# Editing a minibinder against a Chryseobacterium DUF2314 domain-containing protein

The binder covers a patch of β-strands and adjoining loops on a DUF2314 domain-containing protein from Chryseobacterium. The patch is largely nonpolar in the middle, with charged residues around its rim. The 66-residue starting design lays two helices across it and extends a C-terminal tail alongside.

Target: MNKNILSLLSVLVFAFCTGQSNNVKEKKTEQEKYLENAIYQISSRDKGMIAAIETARKTFYKFENALKSGNPNFKNFGLKKAFKSDQGDEFLWISPVLYSKELNKYAGTVNSPPVYTKEVKHDEVVEIEKNEISDWIYFDNGILQGGYTIRILRDRMTKEERKEFDEKSGYKFE

Starting binder: MDDDEREVALRRGIERIWDEAERVIEEGGMSDEEAAVLREVVFRILLKLLLEFRRSNGEPPERLSF

In silico complex, binder last:
């Protein structure tokens, strides 16, 4: 197991253990701040984030077509959903995802440990209606598709922060 | 077969299992209530199977934490 994979696992554990750090807490970068703070409220009318969520919903048919295609180049399908907490909505990625036409529903498993919400636990199976999604992703030959909420956060980073973010996440955007 | 092709093959296998469950429901004369229960159970089992398969083949996309 190379150190890059271990570093990515450390980021996920860090986000799970809010306030705890196996790294220096006072030296958090903007990237680590975004990664650690998976919980946010759209409380200040963040127009960029609201628009990103709307774009994700309007383009959801692309996710649906890709998932149903069986194309071997399309992998790692995920959906983002809000869960209620006493700190506001906590947005969590749901992966893997399956669709049932007969049940007319998507379902998936919570991909990371919640920090605040008590509605779900890591690996719990949850159902997702189309109007409940906040974002969607899949990878086409390793290149991220969708991820509009990821992209808006990444657009707010400096050039150096984006480089570090891309290296740590392993995401390819083009 | 590499890991990527293996995941695609698993998803296709899951789809075939789902189709067989639907065939049994339709041909078995189940009530709507019985069919709904069976569909829910099979769907959840297949999802957990997919999750366990991805975990046994390495790290899933935990990079999605933000």
């Amino acid at each position: 197991m190379n150190k890059n994979i271990l570093s990515l696992l450390s980021v996920l554990v860090f986000a799970f253990c809010t306030g705890q750090s196996n790294n220096v807490k006072e030296k958090k970068t903007e990237q680590e701040k975004y990664l650690e703070n998976a919980i946010y409220q759209i409380s200040s009318r963040d127009k960029g984030m609201i628009a990103a969520i709307e774009t994700a919903r309007k383009t959801f048919y692309k996710f649906e077509n890709a998932l149903k295609s069986g194309n071997p180049n399309f992998k790692n399908f995920g959906l983002k959903k809000a869960f209620k907490s006493d700190q506001g909505d906590e947005f969590l990625w749901i992966s893997p995802v399956l669709y049932s036409k007969e049940l007319n529903k998507y379902a998936g498993t919570v991909n990371s440990p919640p920090v605040y919400t008590k509605e779900v636990k890591h690996d719990e199976v949850v159902e997702i209606e189309k109007n409940e999604i906040s974002d969607w992703i899949y990878f086409d030959n390793g290149i991220l598709q969708g991820g509009y909420t990821i992209r808006i956060l990444r657009d707010r980073m400096t050039k150096e922060e984006r480089k570090e973010f891309d290296e740590k996440s392993g995401y390819k955007f083009e | 077969m590499d890991d990527d092709e293996r995941e695609v093959a698993l998803r296709r296998g899951i789809e075939r299992i789902w189709d067989e469950a639907e065939r049994v429901i339709e041909e078995g004369g189940m009530s709507d209530e019985e069919a709904a229960v069976l569909r829910e159970v099979v769907f959840r089992i297949l999802l957990k199977l997919l999750l366990e398969f991805r975990r046994s083949n390495g790290e899933p996309p935990e990079r999605l934490s933000f």

All structures and outcomes here are computed, not measured in an assay. Each candidate is made from the running best, initially the starting design, and compared with it.

## Candidate 1: R63W

In the binder's tail, R63 rests against target Y171 and forms a backbone hydrogen bond with it. Introduced into the running best, R63W produces a predicted loss in binding.

The variant cannot be placed reliably on the target, so its contacts are unknown. A rigid indole may suit the tail less well than a flexible, charged side chain. R63 stays.

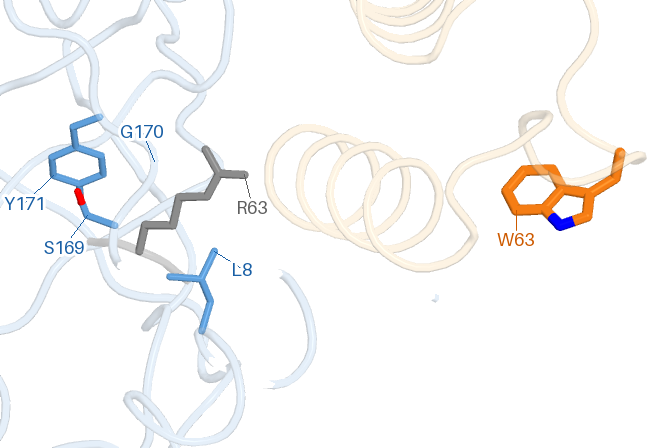
R63W overlaid on the earlier pose, with the old side chain gray, the new one orange, and target residues including S169, G170 and Y171 blue. Throughout, dashed lines are the polar contacts of just the one model drawn; the text goes by what most predictions agree on, which may be fewer bonds.

## Candidate 2: F66K

Binder F66 nestles against target I150, F165 and Y171, while its backbone hydrogen-bonds to target W93. The prediction for F66K is unfavorable.

No dependable pose emerges, but lysine is plausibly a poor substitute among nonpolar neighbors, where its charge would be costly to bury. The edit is dropped.

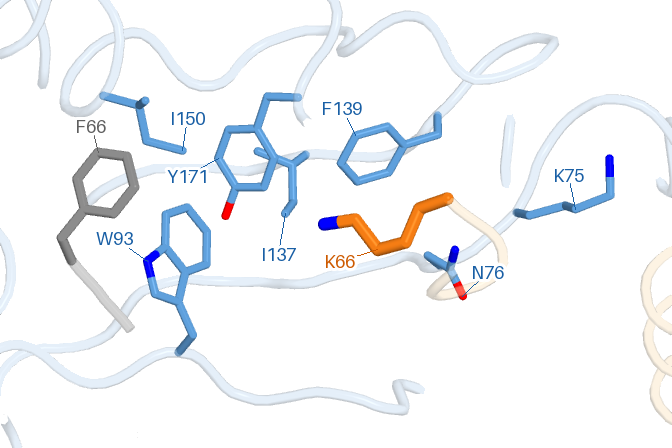
F66K overlaid on the earlier pose, near target W93, I137, I150 and Y171.

## Candidate 3: L47V and S65R

Binder L47, in helix 2, contacts target P96, L98, A107, G108, T109 and V125, while S65 in the tail only grazes target W93. The variant carrying L47V and S65R is predicted to bind more strongly.

The binder shifts, with V47 retaining target L98, A107, G108 and V125, and R65 forming a salt bridge with target E32. Binder F43 gains contact with target Y106, and binder R44 hydrogen-bonds to the backbone of target V125. The smaller valine may let the helix settle better, although neither edit can be credited alone. Both are carried forward.

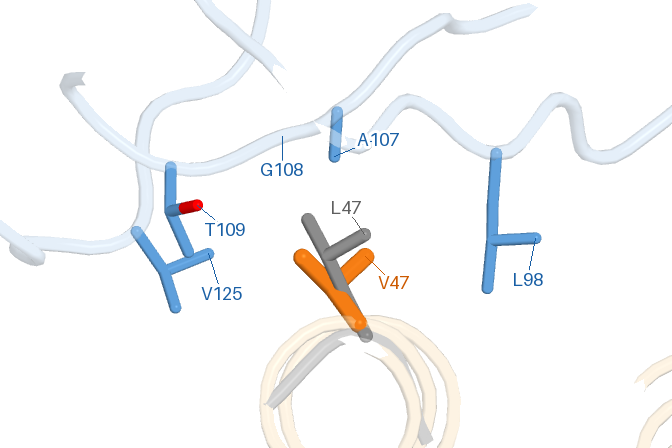
L47V among target L98, A107, G108, T109 and V125, with the old binder overlaid on the new pose.

## Candidate 4: R63W

In the new running best, binder R63 forms a salt bridge with target E26. The computed effect of R63W is strongly detrimental.

The variant's placement is again uncertain. Tryptophan cannot keep the salt bridge, which may add to the penalty, although the edit also hurts in the starting design, which lacks that bridge. It is discarded.

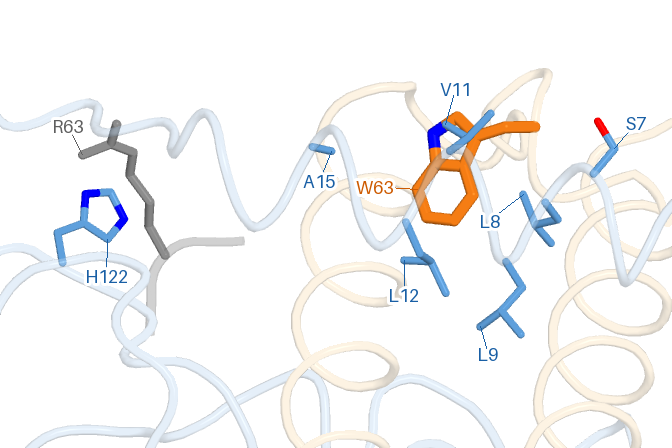
R63W overlaid on the earlier pose, near target L8, L9, L12 and H122.

## Candidate 5: F66W

Binder F66 now lies against target I39, I150, F165 and Y171 and keeps its backbone hydrogen bond to target W93. F66W produces essentially no net change in predicted binding.

In a shifted pose, W66 contacts target F165, S169 and Y171, and its backbone bonds to target K80. Unlike lysine, another aromatic residue appears to be an adequate substitute. With no clear gain, F66 remains.

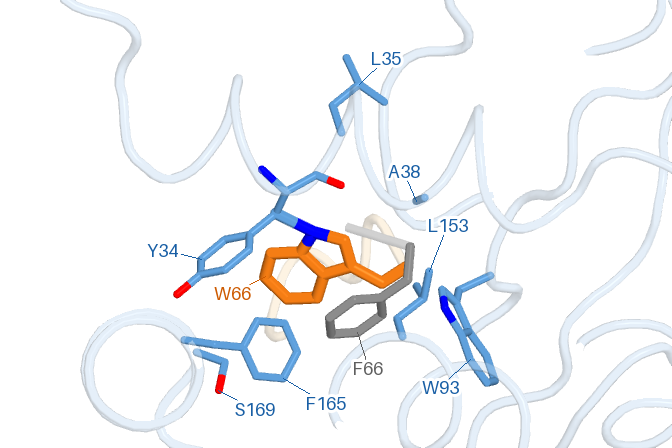
F66W with target residues including Y34, W93, F165 and S169.

## Candidate 6: V8A

Binder V8, in helix 1, touches P72 in a target loop. For V8A, the prediction shows no appreciable effect.

Alanine makes no lasting target contact. Elsewhere, binder D4 gains packing against target K75, and binder F66 loses its backbone bond to target W93. These changes may offset each other, or the valine contact may be worth little. V8 is retained.

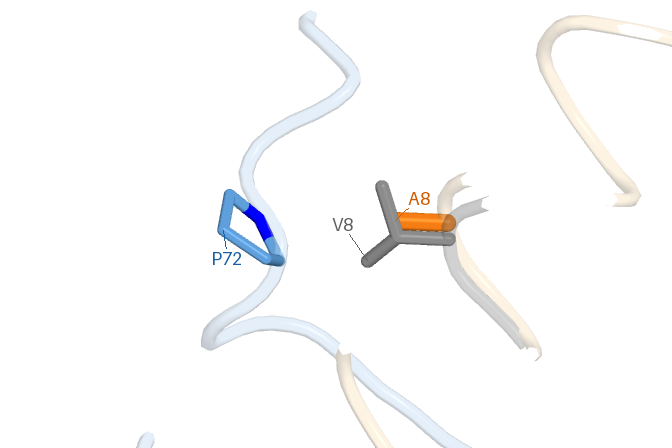
V8A beside target P72.

## Candidate 7: I14F

Binder I14, in helix 1, leans on L98 in a target strand. The I14F variant is expected to bind more strongly.

Phenylalanine touches the same leucine, and its broad ring may cover it better. The contacts alone do not explain the gain, since binder V8 loses target P72, and binder W18 loses both its hydrogen bond to target E102 and its contact with target L103. I14F joins the running best.

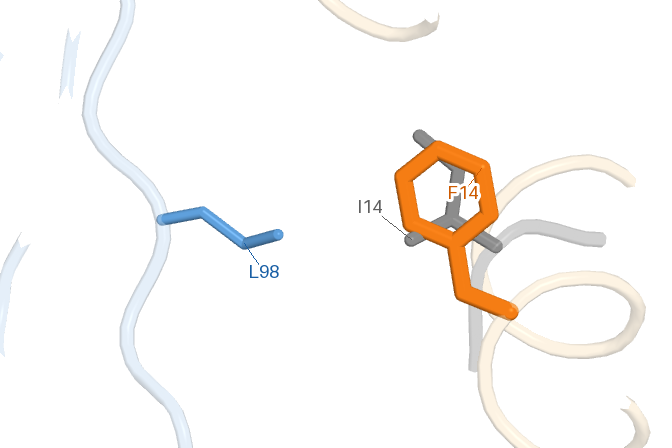
I14F against target L98.

## Candidate 8: E40S and R65L

Binder E40, in helix 2, forms a salt bridge with target K105 but sits near the like charge of target E127. Binder R65 now only brushes target E36, N111, S112 and P113. The modelled effect of E40S with R65L is about neutral.

The pose changes, and S40 hydrogen-bonds to target E127. L65 meets target F165, K168 and S169, with a backbone bond to target Y171. Binder W18 regains its bond to target E102, while binder L64 leaves target S95. The edits could each be neutral or could cancel, and neither is kept.

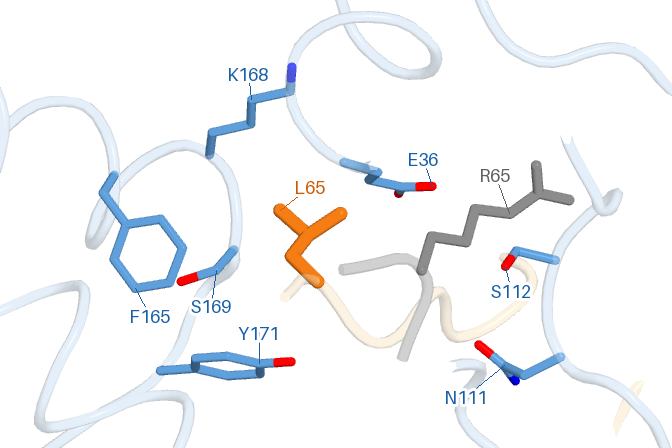
R65L with target residues including N111, F165, K168, S169 and Y171.

## Candidate 9: W18M

Binder W18, in helix 1, rests on target E102 without a hydrogen bond. Introduced into the running best, W18M produces a gain in predicted binding.

Methionine keeps that contact as the binder repositions, bringing binder D4 against target K75 and binder V8 against target G70 and P72. Binder L64 loses target S95. A slimmer, more flexible side chain may let helix 1 seat better along its length. The edit is carried forward.

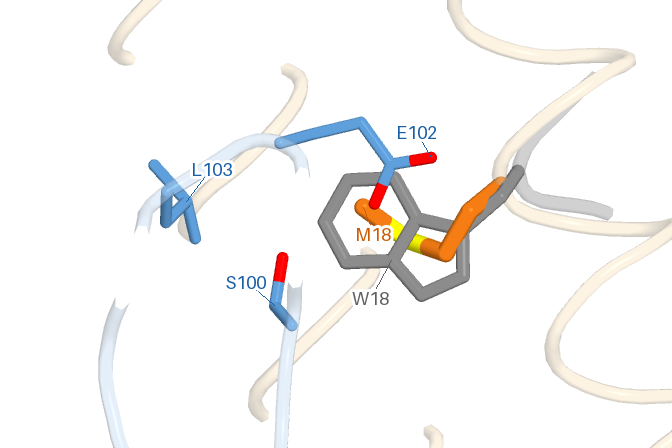
W18M beside target S100, E102 and L103.

## Candidate 10: R63W

Binder R63 now makes only glancing contact with target S169. The computed verdict on R63W is unfavorable.

W63 finds no consistent partner, and the binder moves. Helix 1 gains contacts with target L67, P96 and Y99, but binder V8 loses target G70 and P72, and binder R11 loses its hydrogen bond to the backbone of target V97. Because tryptophan hurts whatever R63 touches, the cost may be indirect, perhaps arising from the tail's conformation. R63 stays.

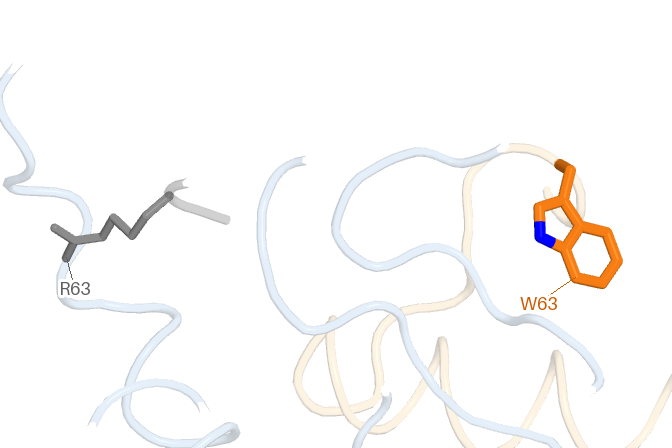
R63W with the old binder overlaid on the new pose and no target residue near enough to draw.

## Candidate 11: E40R

Binder E40 still lies between an attractive charge, target K105, and a repulsive one, target E127. The E40R variant is predicted to bind more tightly.

Arginine lies against target E127 and forms a salt bridge with it. Reversing the charge turns repulsion into attraction, which apparently outweighs the lost bridge to target K105. Serine only removes the charge, consistent with the neutral result of candidate 8, although a second edit clouds that comparison. E40R enters the running best.

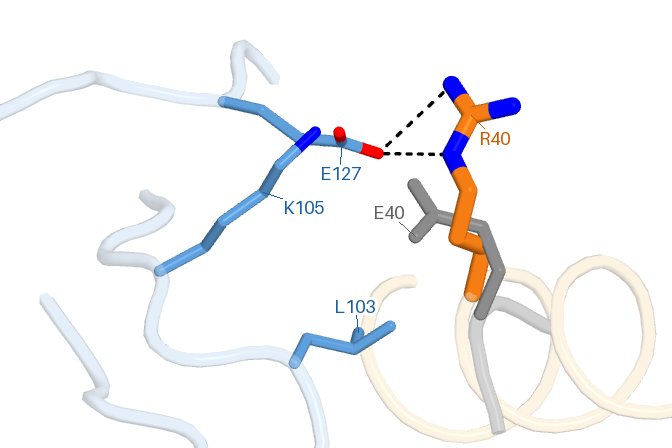
E40R with target L103, K105 and E127.

## Candidate 12: L46G and F66K

Binder L46, in helix 2, scarcely reaches target L98, and binder F66 rests on target F165. Together, L46G and F66K have a strongly detrimental effect on predicted binding.

G46 remains marginally in touch with target L98, and K66 has no stable contact, although binder F43 gains one with target K105. Glycine may weaken the helix while lysine removes aromatic packing. F66K is unfavorable alone in the starting design, but each edit's share here is unknown. Both are dropped.

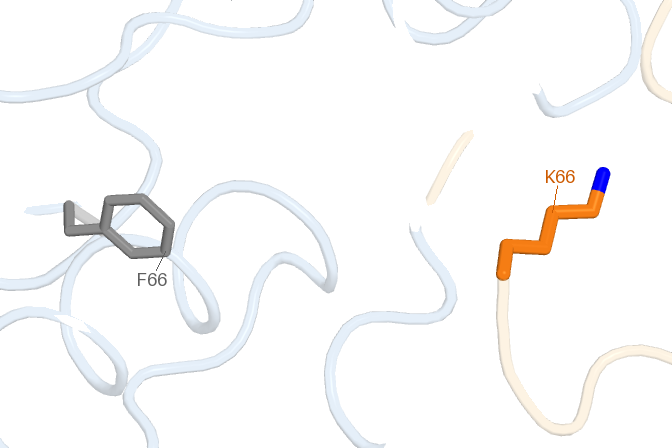
F66K with the old binder overlaid on the new pose and no target residue within drawing distance.

## Candidate 13: P61L

Binder P61, in the tail, has no persistent contact with the target. P61L produces no meaningful change in modelled binding.

Leucine just skims target N111, and binder R40 comes near the like charge of target K105. The new side chain probably buries too little surface to matter. P61 remains.

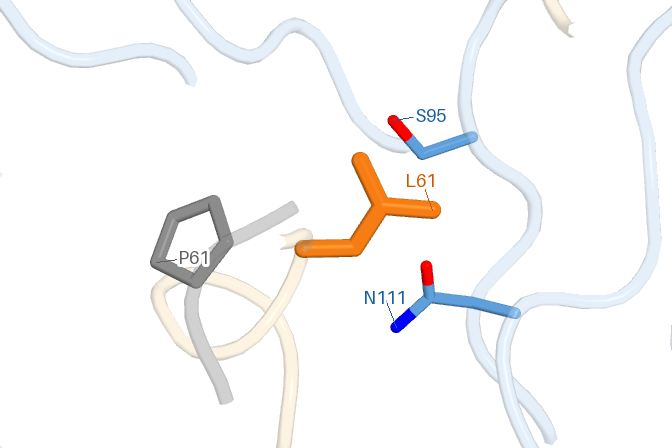
P61L near target S95 and N111, with the old binder overlaid on the new pose.

## Candidate 14: F14W

Binder F14 sits against target L98. The prediction for F14W is strongly unfavorable.

Tryptophan still touches that leucine, but binder E22 now approaches the like charge of target E102, and binder L64 loses its backbone hydrogen bond to target N111. These changes hardly explain so large a loss. The series of isoleucine, phenylalanine and tryptophan suggests an optimum in size and shape, which the indole overshoots. F14 is kept.

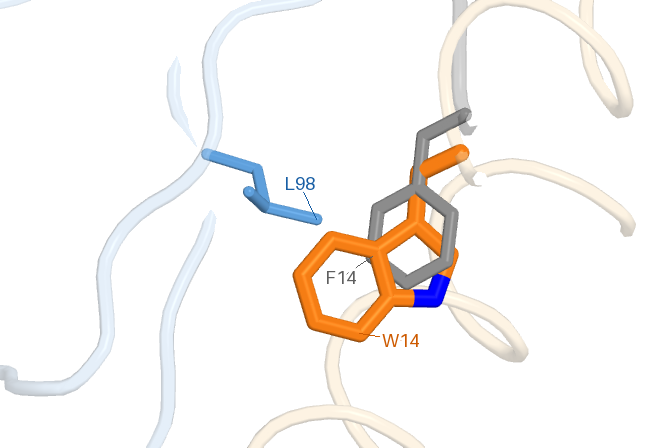
F14W against target L98.

## Candidate 15: R54Y

Binder R54, in helix 2, hydrogen-bonds to target S95 and lies against target P96. The R54Y variant is expected to bind about as strongly.

Tyrosine keeps the proline contact but loses the hydrogen bond. Either that bond contributes little, or the ring's packing may compensate for it. The running best is unchanged.

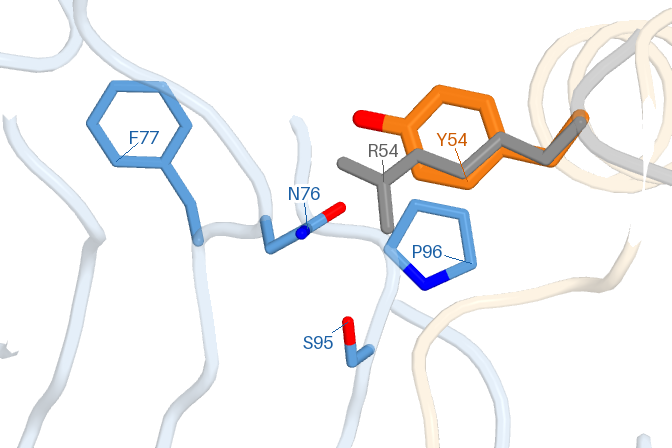
R54Y with target N76, F77, S95 and P96.

## Candidate 16: L64V

Binder L64 contacts target N111 and I137, and its backbone hydrogen-bonds to the asparagine. The computed effect of L64V is roughly neutral.

Valine loses these interactions and only grazes target W93 and N111, which suggests that they add little. The edit is not adopted.

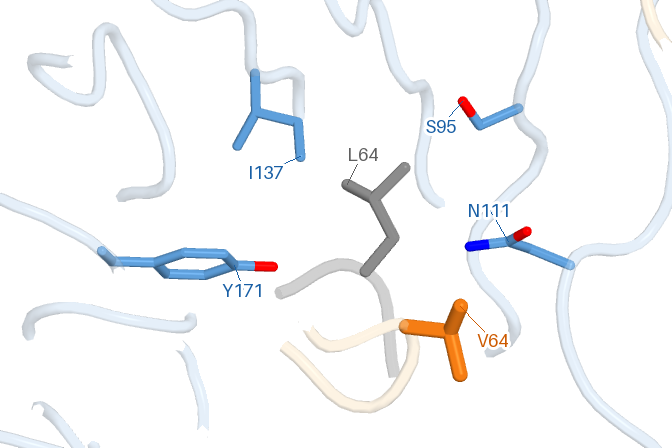
L64V with target S95, N111, I137 and Y171.

## The design with I14F, W18M, E40R, L47V and S65R

Candidate 11 is the best design overall. It is predicted to bind far better than the starting design, and its interface is modelled with confidence.

Final binder: MDDDEREVALRRGFERIMDEAERVIEEGGMSDEEAAVLRRVVFRILVKLLLEFRRSNGEPPERLRF

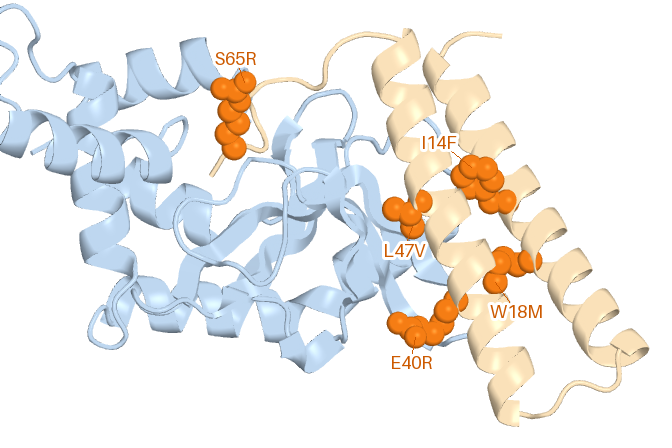
The whole final complex, with the target pale blue, the binder pale orange and the side chains that differ from the start as orange spheres.

## What this target wants from a binder

The predictions favor a closely fitted nonpolar core, with binder F14, F43, V47, L50 and L51 covering the strands around target P96, L98, A107 and V125. Position 14 does best with phenylalanine, and position 18 prefers flexible methionine to tryptophan. Valine at 47 is supported only together with S65R, and the roles of the unedited core residues rest on contacts alone.

At the rim, the predictions favor positive side chains facing the target's acids, most clearly binder R40 opposite target E127. Binder R44 and R55 follow the same pattern with target E127 and D123. In the binder's tail, position 66 favors an aromatic ring, while the edits at binder positions 8, 54, 61 and 64 matter little.

The choices to avoid in the binder, according to the predictions, are tryptophan at 14 or 63, lysine at 66 and, less certainly, glycine at 46 within helix 2.